# Fitting a minibinder to a Bradyrhizobium DUF5753 protein

Our target is a DUF5753 domain-containing protein from Bradyrhizobium: MIIECFGGGIVRLGEPLDFRRFKLVLHADAAPGTEAWPGITLLDDRDALVSIDLVPTLAGRPDDAGWDQRYAEMVDKAREHGWIDAERHAIRAHVERMS

Our starting design is a minibinder of 94 residues: SRAIERFLDRQFDGDGDDDLDFKLGAAERQFARMLARRFGRGSRRYRRQLRRFQRRLDRFREQLDRDEDEEEYRRLLQEAKEYARRAMLRVERQ

The predicted pose of the binder on its target:
């Protein structure tokens, strides 16, 4: 799934049924030097922390039965691989910039 | 070394099919730590080698994003693992 950041502090969930990918995309109108997205911390140009609790609240989340359980399973796998920041309750995500 | 092999096996040989970006991100972070230890974070060697590694990983990400064939996906993951292995061993030898 893709955490999509737009200008004006807007965050949406893209590809919400693809649990094999978890990344953050900064769209062309996003200005990370001058704006922020609640629940998202940009660590540097390549990595971000995304609140685990933010993701189920985003626009684009499907009403698909069992989505919450599949998301929890993805989080558990990320934890097993050391991708969870436990103090911040967040998943580390690769940052991709759209042109 | 055996530590590099164990790290890569842990990140790449899992199964499940785990998030590609987690695997490649783990390799990038480990490589950056190795470069910092060997050459120092502010050095020209650190920045140059890290940028080269990052660009190659980004090309793997693009290739893997396009491929929905499971066999080709697994082949590309093994290529990325082998690339990371060679790069890390090269830094360890310097």
């Amino acid at each position: 799934m893709i955490i999509e950041c737009f200008g004006g502090g807007i965050v949406r969930l893209g590809e919400p049924l693809d649990f094999r990918r978890f990344k953050l995309v900064l769209h062309a109108d996003a200005a990370p030097g001058t704006e922020a997205w609640p629940g998202i911390t940009l660590l540097d140009d390549r990595d971000a922390l995304v609140s685990i609790d933010l993701v189920p609240t985003l626009a684009g989340r499907p009403d698909d039965a069992g989505w919450d359980q599949r998301y929890a399973e993805m989080v558990d796998k990320a934890r097993e691989h050391g991708w969870i920041d436990a103090e911040r309750h967040a998943i580390r995500a690769h940052v991709e910039r759209m042109s | 070394s055996r530590a590099i092999e164990r790290f890569l096996d842990r990140q790449f040989d899992g199964d499940g099919d785990d998030d590609l970006d987690f695997k490649l991100g783990a390799a990038e972070r480990q490589f950056a730590r190795m470069l910092a230890r060997r050459f120092g974070r502010g050095s020209r060697r650190y920045r140059r080698q890290l940028r080269r590694f990052q660009r190659r990983l980004d090309r793997f990400r693009e290739q893997l994003d396009r491929d929905e064939d499971e066999e080709e996906y697994r082949r590309l993951l093994q290529e990325a693992k082998e690339y990371a292995r060679r790069a890390m061993l090269r830094v360890e030898r310097q």

Let's look at the site. The target's strands supply the basic residues R21, K23 and R92, along with F22, I91 and H94. Its loops add R20, R46 and W83, and a helical stretch presents M74, K77, A78 and H81. The binder meets this surface mainly with helices 2, 3 and 4 and the loop before helix 2.

Every structure and outcome here is computed, and none is measured. Each round is compared with the working design, the best so far.

## 1. E28→Q

We begin in binder helix 2, where E28 forms a salt bridge with target R46. With E28→Q, predicted affinity decreases sharply, and the binder can no longer be placed reliably. Glutamine has nearly the same shape but no charge, so the charge is probably what matters. We keep E28.

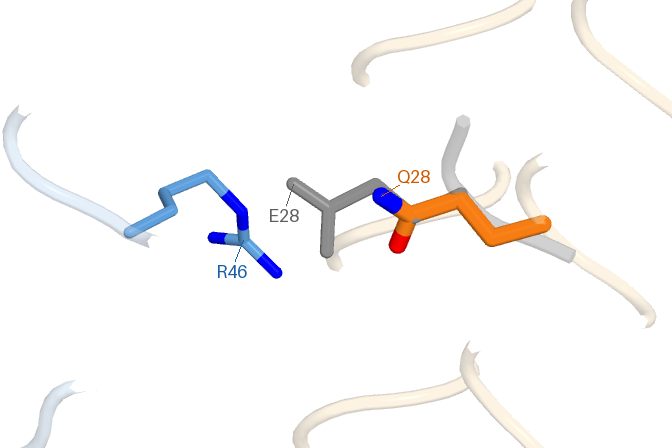
E28→Q beside target R46, with the old side chain in gray, the new one in orange and target residues in blue. Here and below, any dashes link polar atoms that lie close in one sampled model; the text counts only contacts that most of the models share.

## 2. Q54→L

Binder Q54, in helix 3, rests against the same arginine. The Q54→L variant is predicted to bind far worse, and we set it aside. With no dependable complex to inspect, we can only infer that a polar amide suits this charged neighbour better than a branched hydrocarbon.

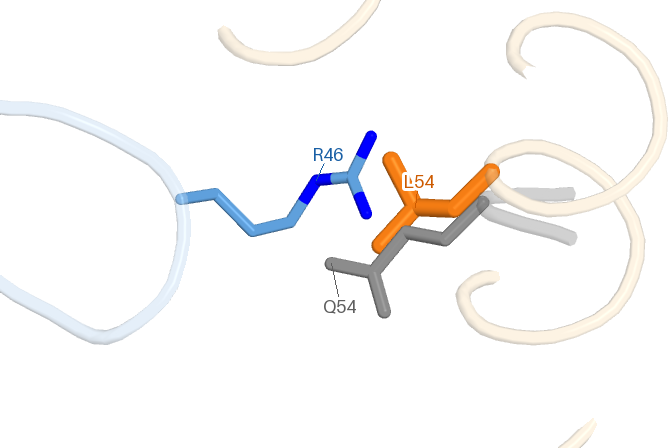
Q54→L next to target R46.

## 3. E28→F

E28→F puts an aromatic ring in place of the helix 2 acid that pairs with target R46. The modelled interface deteriorates badly, leaving no clear binding arrangement. Rings can stack against arginine, but here that seems no substitute for a negative charge.

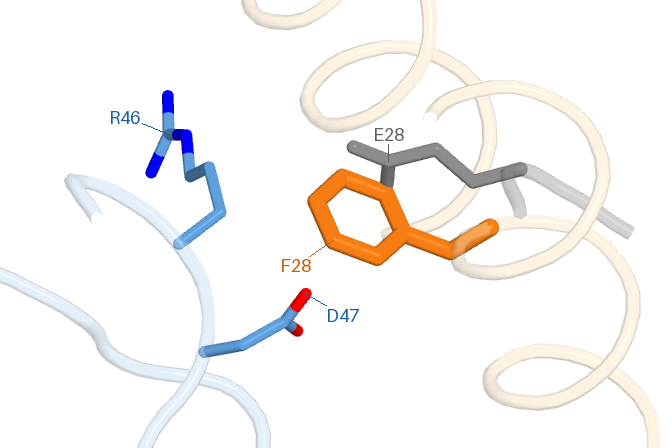
E28→F with target R46 and D47.

## 4. Q11→W, F22→L, R29→Y, R61→L

Now four changes come together. Q11→W, in helix 1, replaces a residue that grazes target H81. In helix 2, F22→L shrinks a side chain nestled among target F22, A78, W83 and I91, while R29→Y removes a positive charge near target R92. R61→L, in helix 3, replaces an arginine lying against target H94 and near target R46.

This variant is expected to be a much weaker binder, and we keep none of it. Its placement is uncertain, and we cannot assign the loss to any one change.

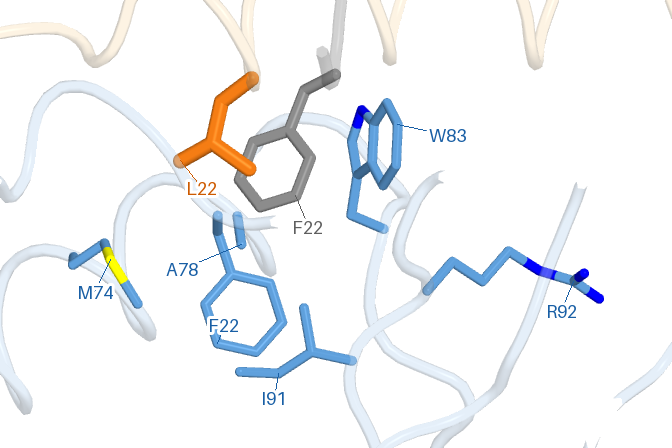
Binder F22→L among target F22, M74, A78, W83, I91 and R92.

## 5. E70→Y

Over in helix 4, binder E70 makes a salt bridge with target R20. With E70→Y, the design is predicted to bind worse and has no trustworthy bound position. Tyrosine presumably cannot replace the attraction between opposite charges, so the glutamate stays.

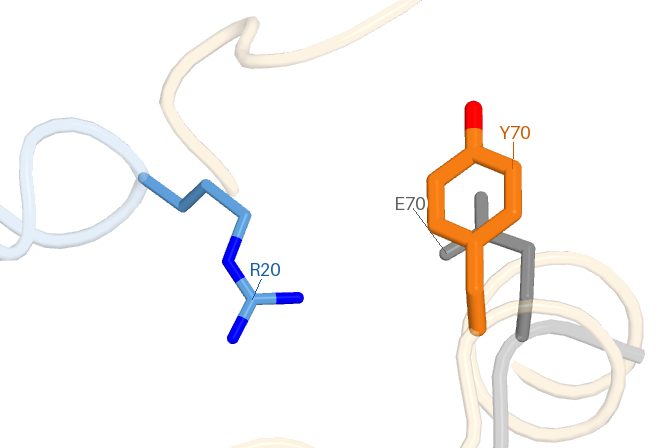
E70→Y beside target R20.

## 6. Q54→W

Q54→W brings a large ring to the helix 3 position that leans on target R46. Predicted affinity decreases, and no convincing complex emerges. The loss is smaller than with leucine, perhaps because an indole can interact with arginine, but glutamine remains the preferred fit.

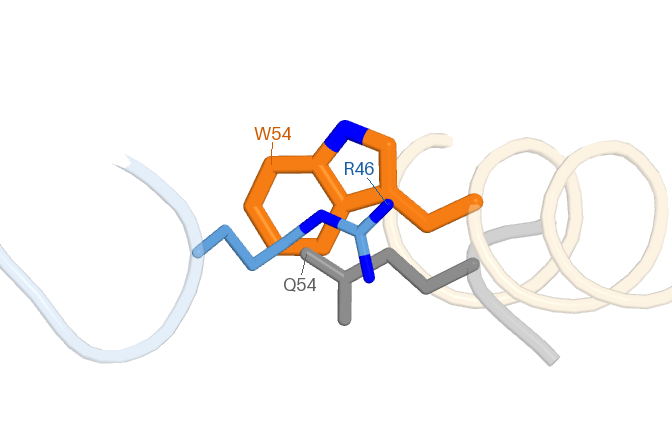
Q54→W next to target R46.

## 7. E28→G

E28→G removes the helix 2 side chain that bridges to target R46. The design is predicted to bind much worse, with no settled position on the target. Glycine may loosen the helix, but glutamine, phenylalanine and glycine all lack the negative charge, which is the simplest shared explanation.

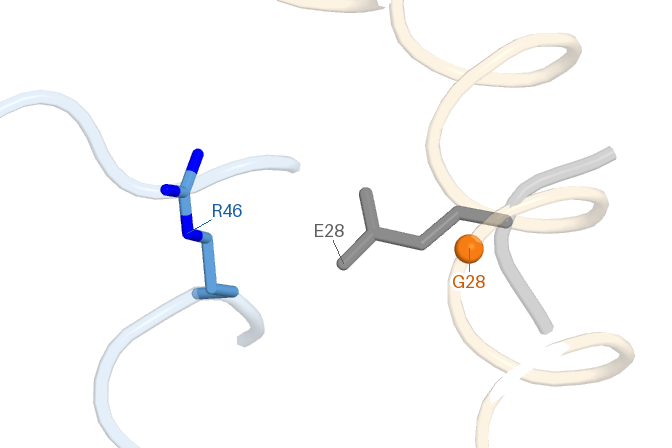
E28→G beside target R46.

## 8. L20→F

At the start of helix 2, binder L20 makes a backbone-to-backbone hydrogen bond with target R20. With L20→F, the modelled interface improves, and this becomes the working design.

The hydrogen bond persists, and the ring now lies against target R20 and R21. Next door, binder D21 gains a hydrogen bond to the backbone of target F22. The broad aromatic face probably gives the arginines more to rest on and steadies this segment.

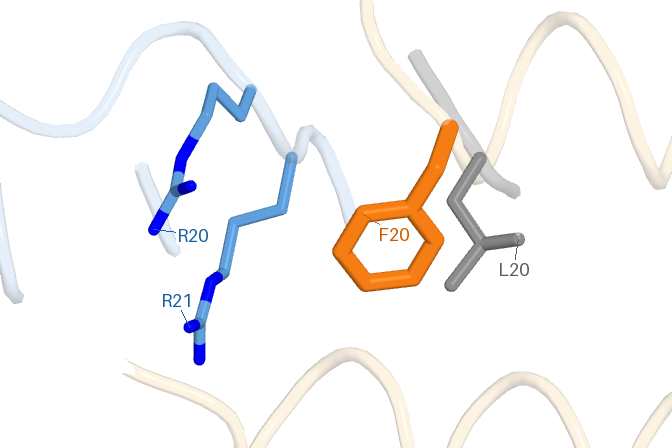
L20→F with target R20 and R21.

## 9. D58→G

Binder D58 reaches from helix 3 to form its own salt bridge with target R46. After D58→G, predicted affinity decreases steeply and the bound geometry is unresolved, so we retain D58. Target R46 seems to favor an acid from each helix, although glycine could also destabilize helix 3.

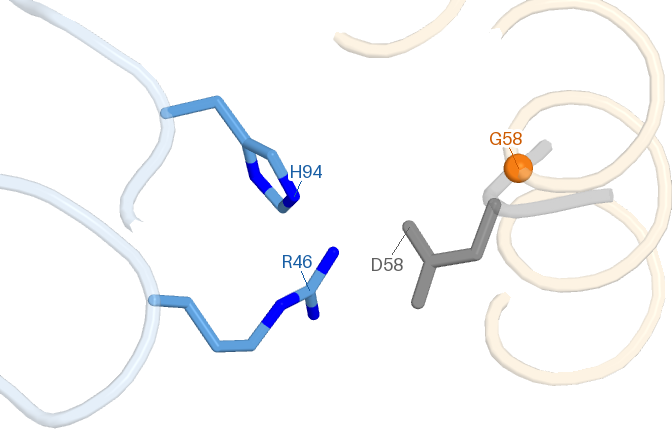
D58→G with target R46 and H94.

## 10. E5→D, D19→G, Q54→R, D58→E

E5→D alters a helix 1 residue with no lasting target contact. D19→G strips a loop side chain that lies along target R20, R21 and F22 and hydrogen bonds to the F22 backbone. Q54→R and D58→E alter the helix 3 partners of target R46.

The combination is expected to be a far weaker binder, and we drop it. There is no reliable complex to read. A positive charge facing target R46 and a floppier loop are both plausible causes, but we cannot separate them.

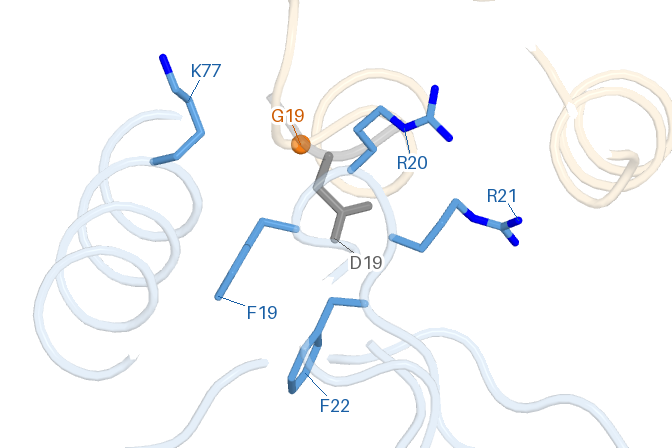
D19→G with target F19, R20, R21, F22 and K77.

## 11. R10→G, D18→K, F20→P, Y73→R

R10→G affects a helix 1 residue without a steady partner, and D18→K reverses a loop charge paired with target K77. F20→P replaces the ring against target R20 and R21, while Y73→R replaces a helix 4 ring touching target R20.

The modelled interface deteriorates severely, with no credible placement, so the working design stands. Proline cannot donate a backbone hydrogen bond, and the new positive charges would face basic residues. Either could contribute.

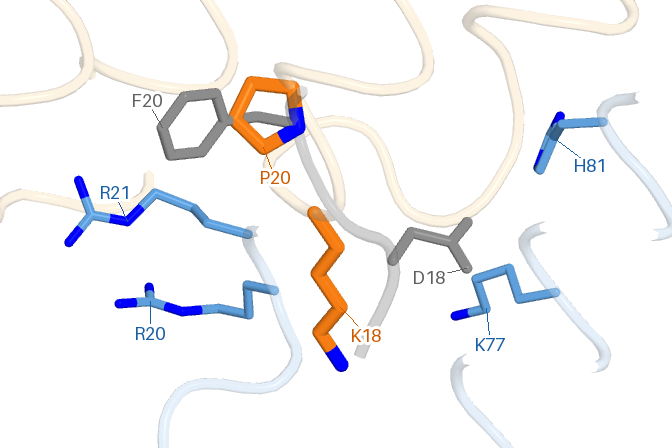
D18→K and F20→P with target R20, R21, K77 and H81.

## 12. D19→N

D19→N neutralizes the loop residue that runs along target R20, R21 and F22 and bonds to the F22 backbone. The design is predicted to bind far better, and we carry it forward.

Binder N19 hydrogen bonds to the backbone of target F19 while still touching target R20 and R21. Its neighbours adjust too. Binder D21 gains a salt bridge with target R21, binder D18 trades its salt bridge with target K77 for a hydrogen bond to target H81, and the binder's F20 ring leaves the arginines. An amide can donate hydrogen bonds as well as accept them, which likely suits this exposed backbone.

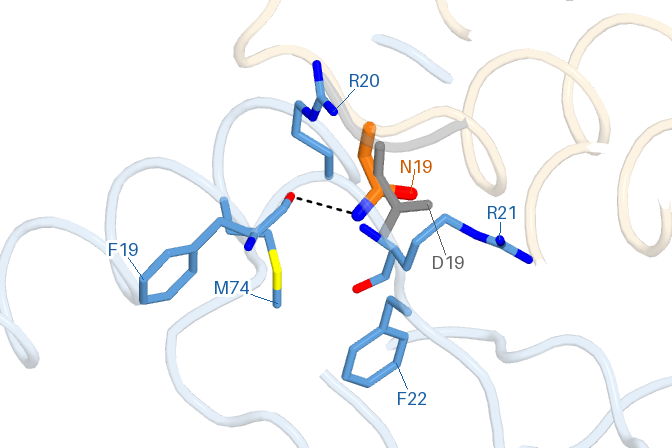
D19→N with target F19, R20, R21, F22 and M74.

## 13. R74→E

Binder R74, in helix 4, has no persistent contact with the target. With R74→E, predicted affinity is essentially unchanged. The glutamate finds no partner either, which probably explains why reversing the charge matters so little. We leave the working design as it is.

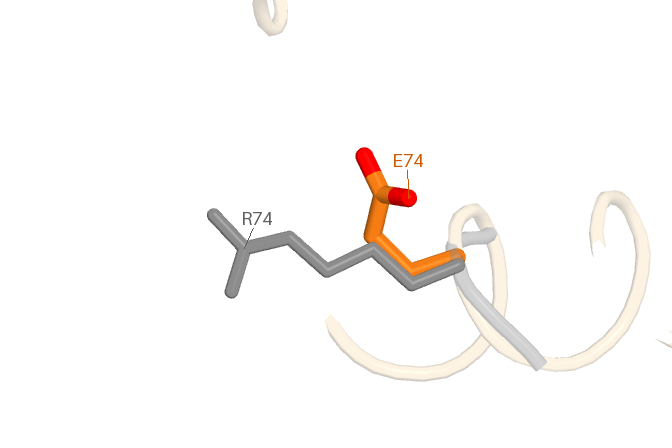
R74→E, with no target residue near enough to draw.

## 14. D18→W

In the loop, binder D18 now touches target K77 and hydrogen bonds to target H81. The D18→W variant is predicted to bind much worse, and we pass over it.

The tryptophan only brushes target R20. Binder F20 returns to the arginines, but binder D21 loses its salt bridge with target R21, and binder L64 slips off that same residue. The bulky ring seems to disturb the arrangement around the loop.

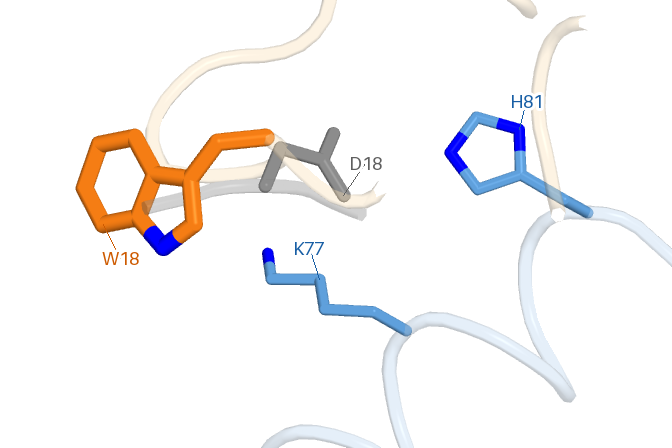
D18→W with target K77 and H81.

## 15. R29→K

Binder R29, in helix 2, currently lies against target W83 and hydrogen bonds to the backbone of target G82. With R29→K, the design is expected to bind about as well as before. Lysine preserves both interactions, though it sits near the positive target R92. Either long basic side chain apparently serves, and we stay with arginine.

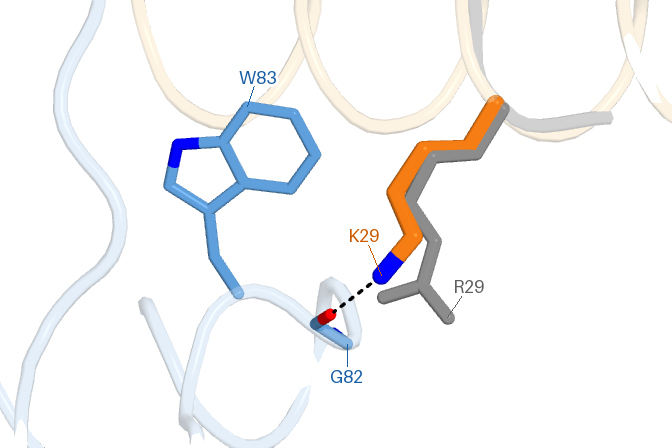
R29→K with target G82 and W83.

## 16. G16→Q

The binder's loop residue G16 hydrogen bonds through its backbone to target R20. After G16→Q, predicted affinity holds roughly steady. Glutamine makes only glancing contact with that arginine, suggesting that the original bond contributes little. We keep the glycine.

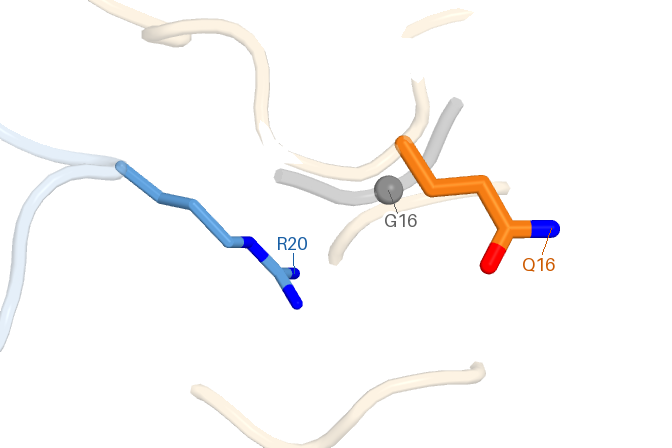
G16→Q beside target R20.

## 17. D18→F, N19→G, R61→E, Y73→F

In the loop, D18→F replaces the partner of target K77 and H81, and N19→G removes the amide bonded to the backbone of target F19. R61→E reverses the helix 3 charge beside target H94, and Y73→F trims the helix 4 residue against target R20.

Predicted affinity decreases greatly, and the set is dropped. The binder shifts: its F18 meets target R20, M74, K77 and W83, its G19 makes a backbone bond with target R20, and its F73 stays on that arginine. Binder E61 hydrogen bonds to target H94 but approaches the acidic target E96. Losing the polar loop side chains may outweigh the new contacts, though no change is isolated here.

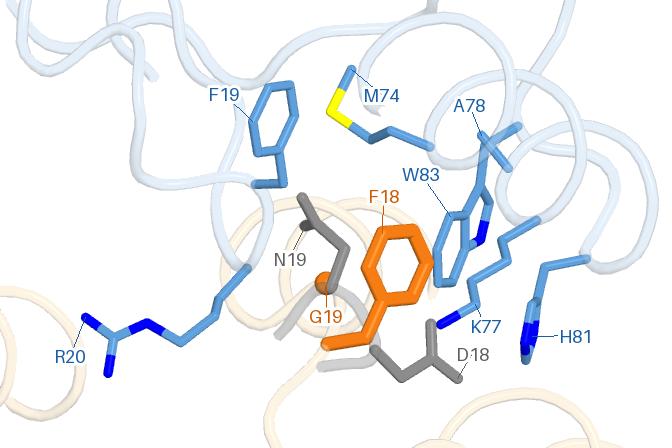
D18→F and N19→G with target F19, R20, M74, K77, A78, H81 and W83.

## 18. D13→G, F22→L, E68→Q, R74→E

D13→G, in a loop, and R74→E, in helix 4, alter residues without steady target contacts. F22→L replaces the helix 2 ring among target F22, M74, A78, H81, W83 and I91. E68→Q neutralizes a loop acid near target E15 and D18.

The modelled interface improves, and all four enter the working design. Binder L22 still touches target F22, W83 and I91, binder Q68 gains a backbone hydrogen bond to target R20, and binder G13 and E74 remain without partners. Binder R10 now bonds to target E80 and H81, while binder D18 loses its bond to H81.

Relief of repulsion at position 68 is a plausible contributor, but the credit belongs to the group. Only R74→E has been tried alone, with no clear effect.

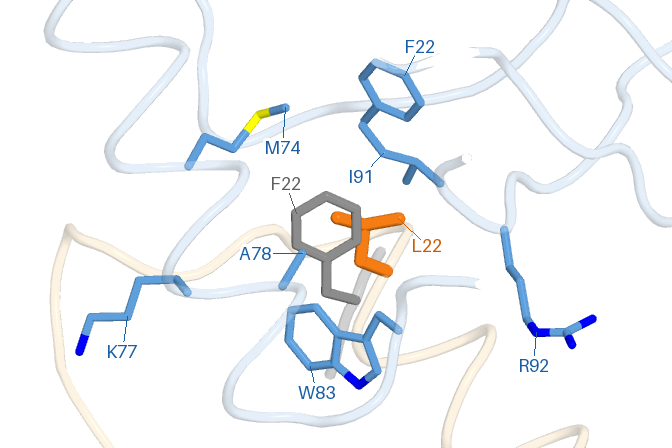
Binder F22→L among target F22, M74, K77, A78, W83, I91 and R92.

## 19. R61→N

Binder R61, in helix 3, rests on target H94 while sitting near the positive target R46. With R61→N, the design is expected to be a weaker binder, so arginine stays. Asparagine hydrogen bonds to target K23 but gives up H94. The long side chain's packing is probably worth more than the repulsion costs.

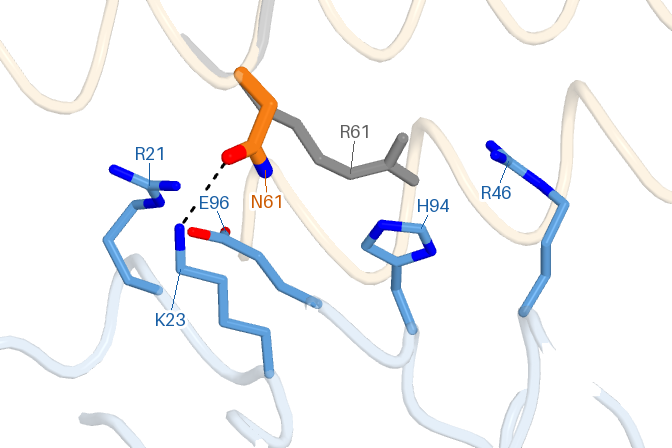
R61→N with target R21, K23, R46, H94 and E96.

## What this target wants from a binder

The best design in the series comes from round 18: SRAIERFLDRQFGGDGDDNFDLKLGAAERQFARMLARRFGRGSRRYRRQLRRFQRRLDRFREQLDRDQDEEEYERLLQEAKEYARRAMLRVERQ

It carries D13→G, D19→N, L20→F, F22→L, E68→Q and R74→E. Its interface is modelled with confidence, and it is predicted to bind far better than the start.

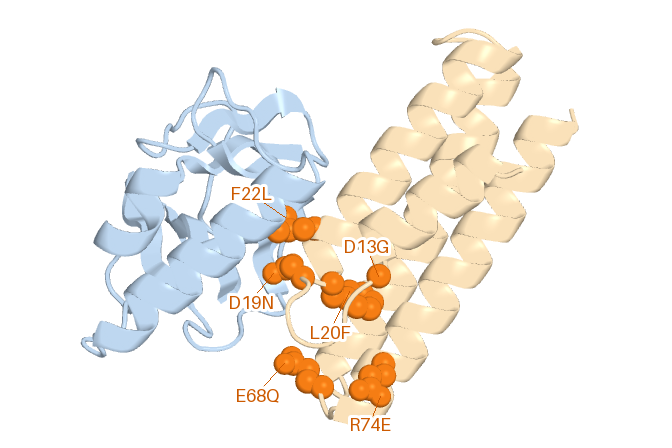
The final complex, with the target in pale blue, the binder in pale orange and side chains that differ from the start as orange spheres.

So what should we take away? First, the predictions favor acids facing the target's arginines: binder E28 and D58 at target R46, with the polar binder Q54 alongside, and binder E70 at target R20. Binder D21 and D65 also pair with target R21, though neither is varied here.

Second, they favor hydrogen bonding along the target backbone from F19 to F22. That means a small amide at binder position 19, with a small acid preferred to tryptophan at 18 and phenylalanine preferred to leucine at 20.

Third, the favored designs keep a hydrophobic side chain at binder position 22 against target F22, W83 and I91, and a long arginine at 61 against target H94. Binder positions 16, 29 and 74 tolerate the single changes tried.

Finally, the predictions argue against removing the acids around target R46 or putting hydrophobic residues at binder position 54. They also disfavor glycine or proline at binder positions 19 and 20, respectively, and new positive charges facing the basic patches, although that evidence comes only from combined changes.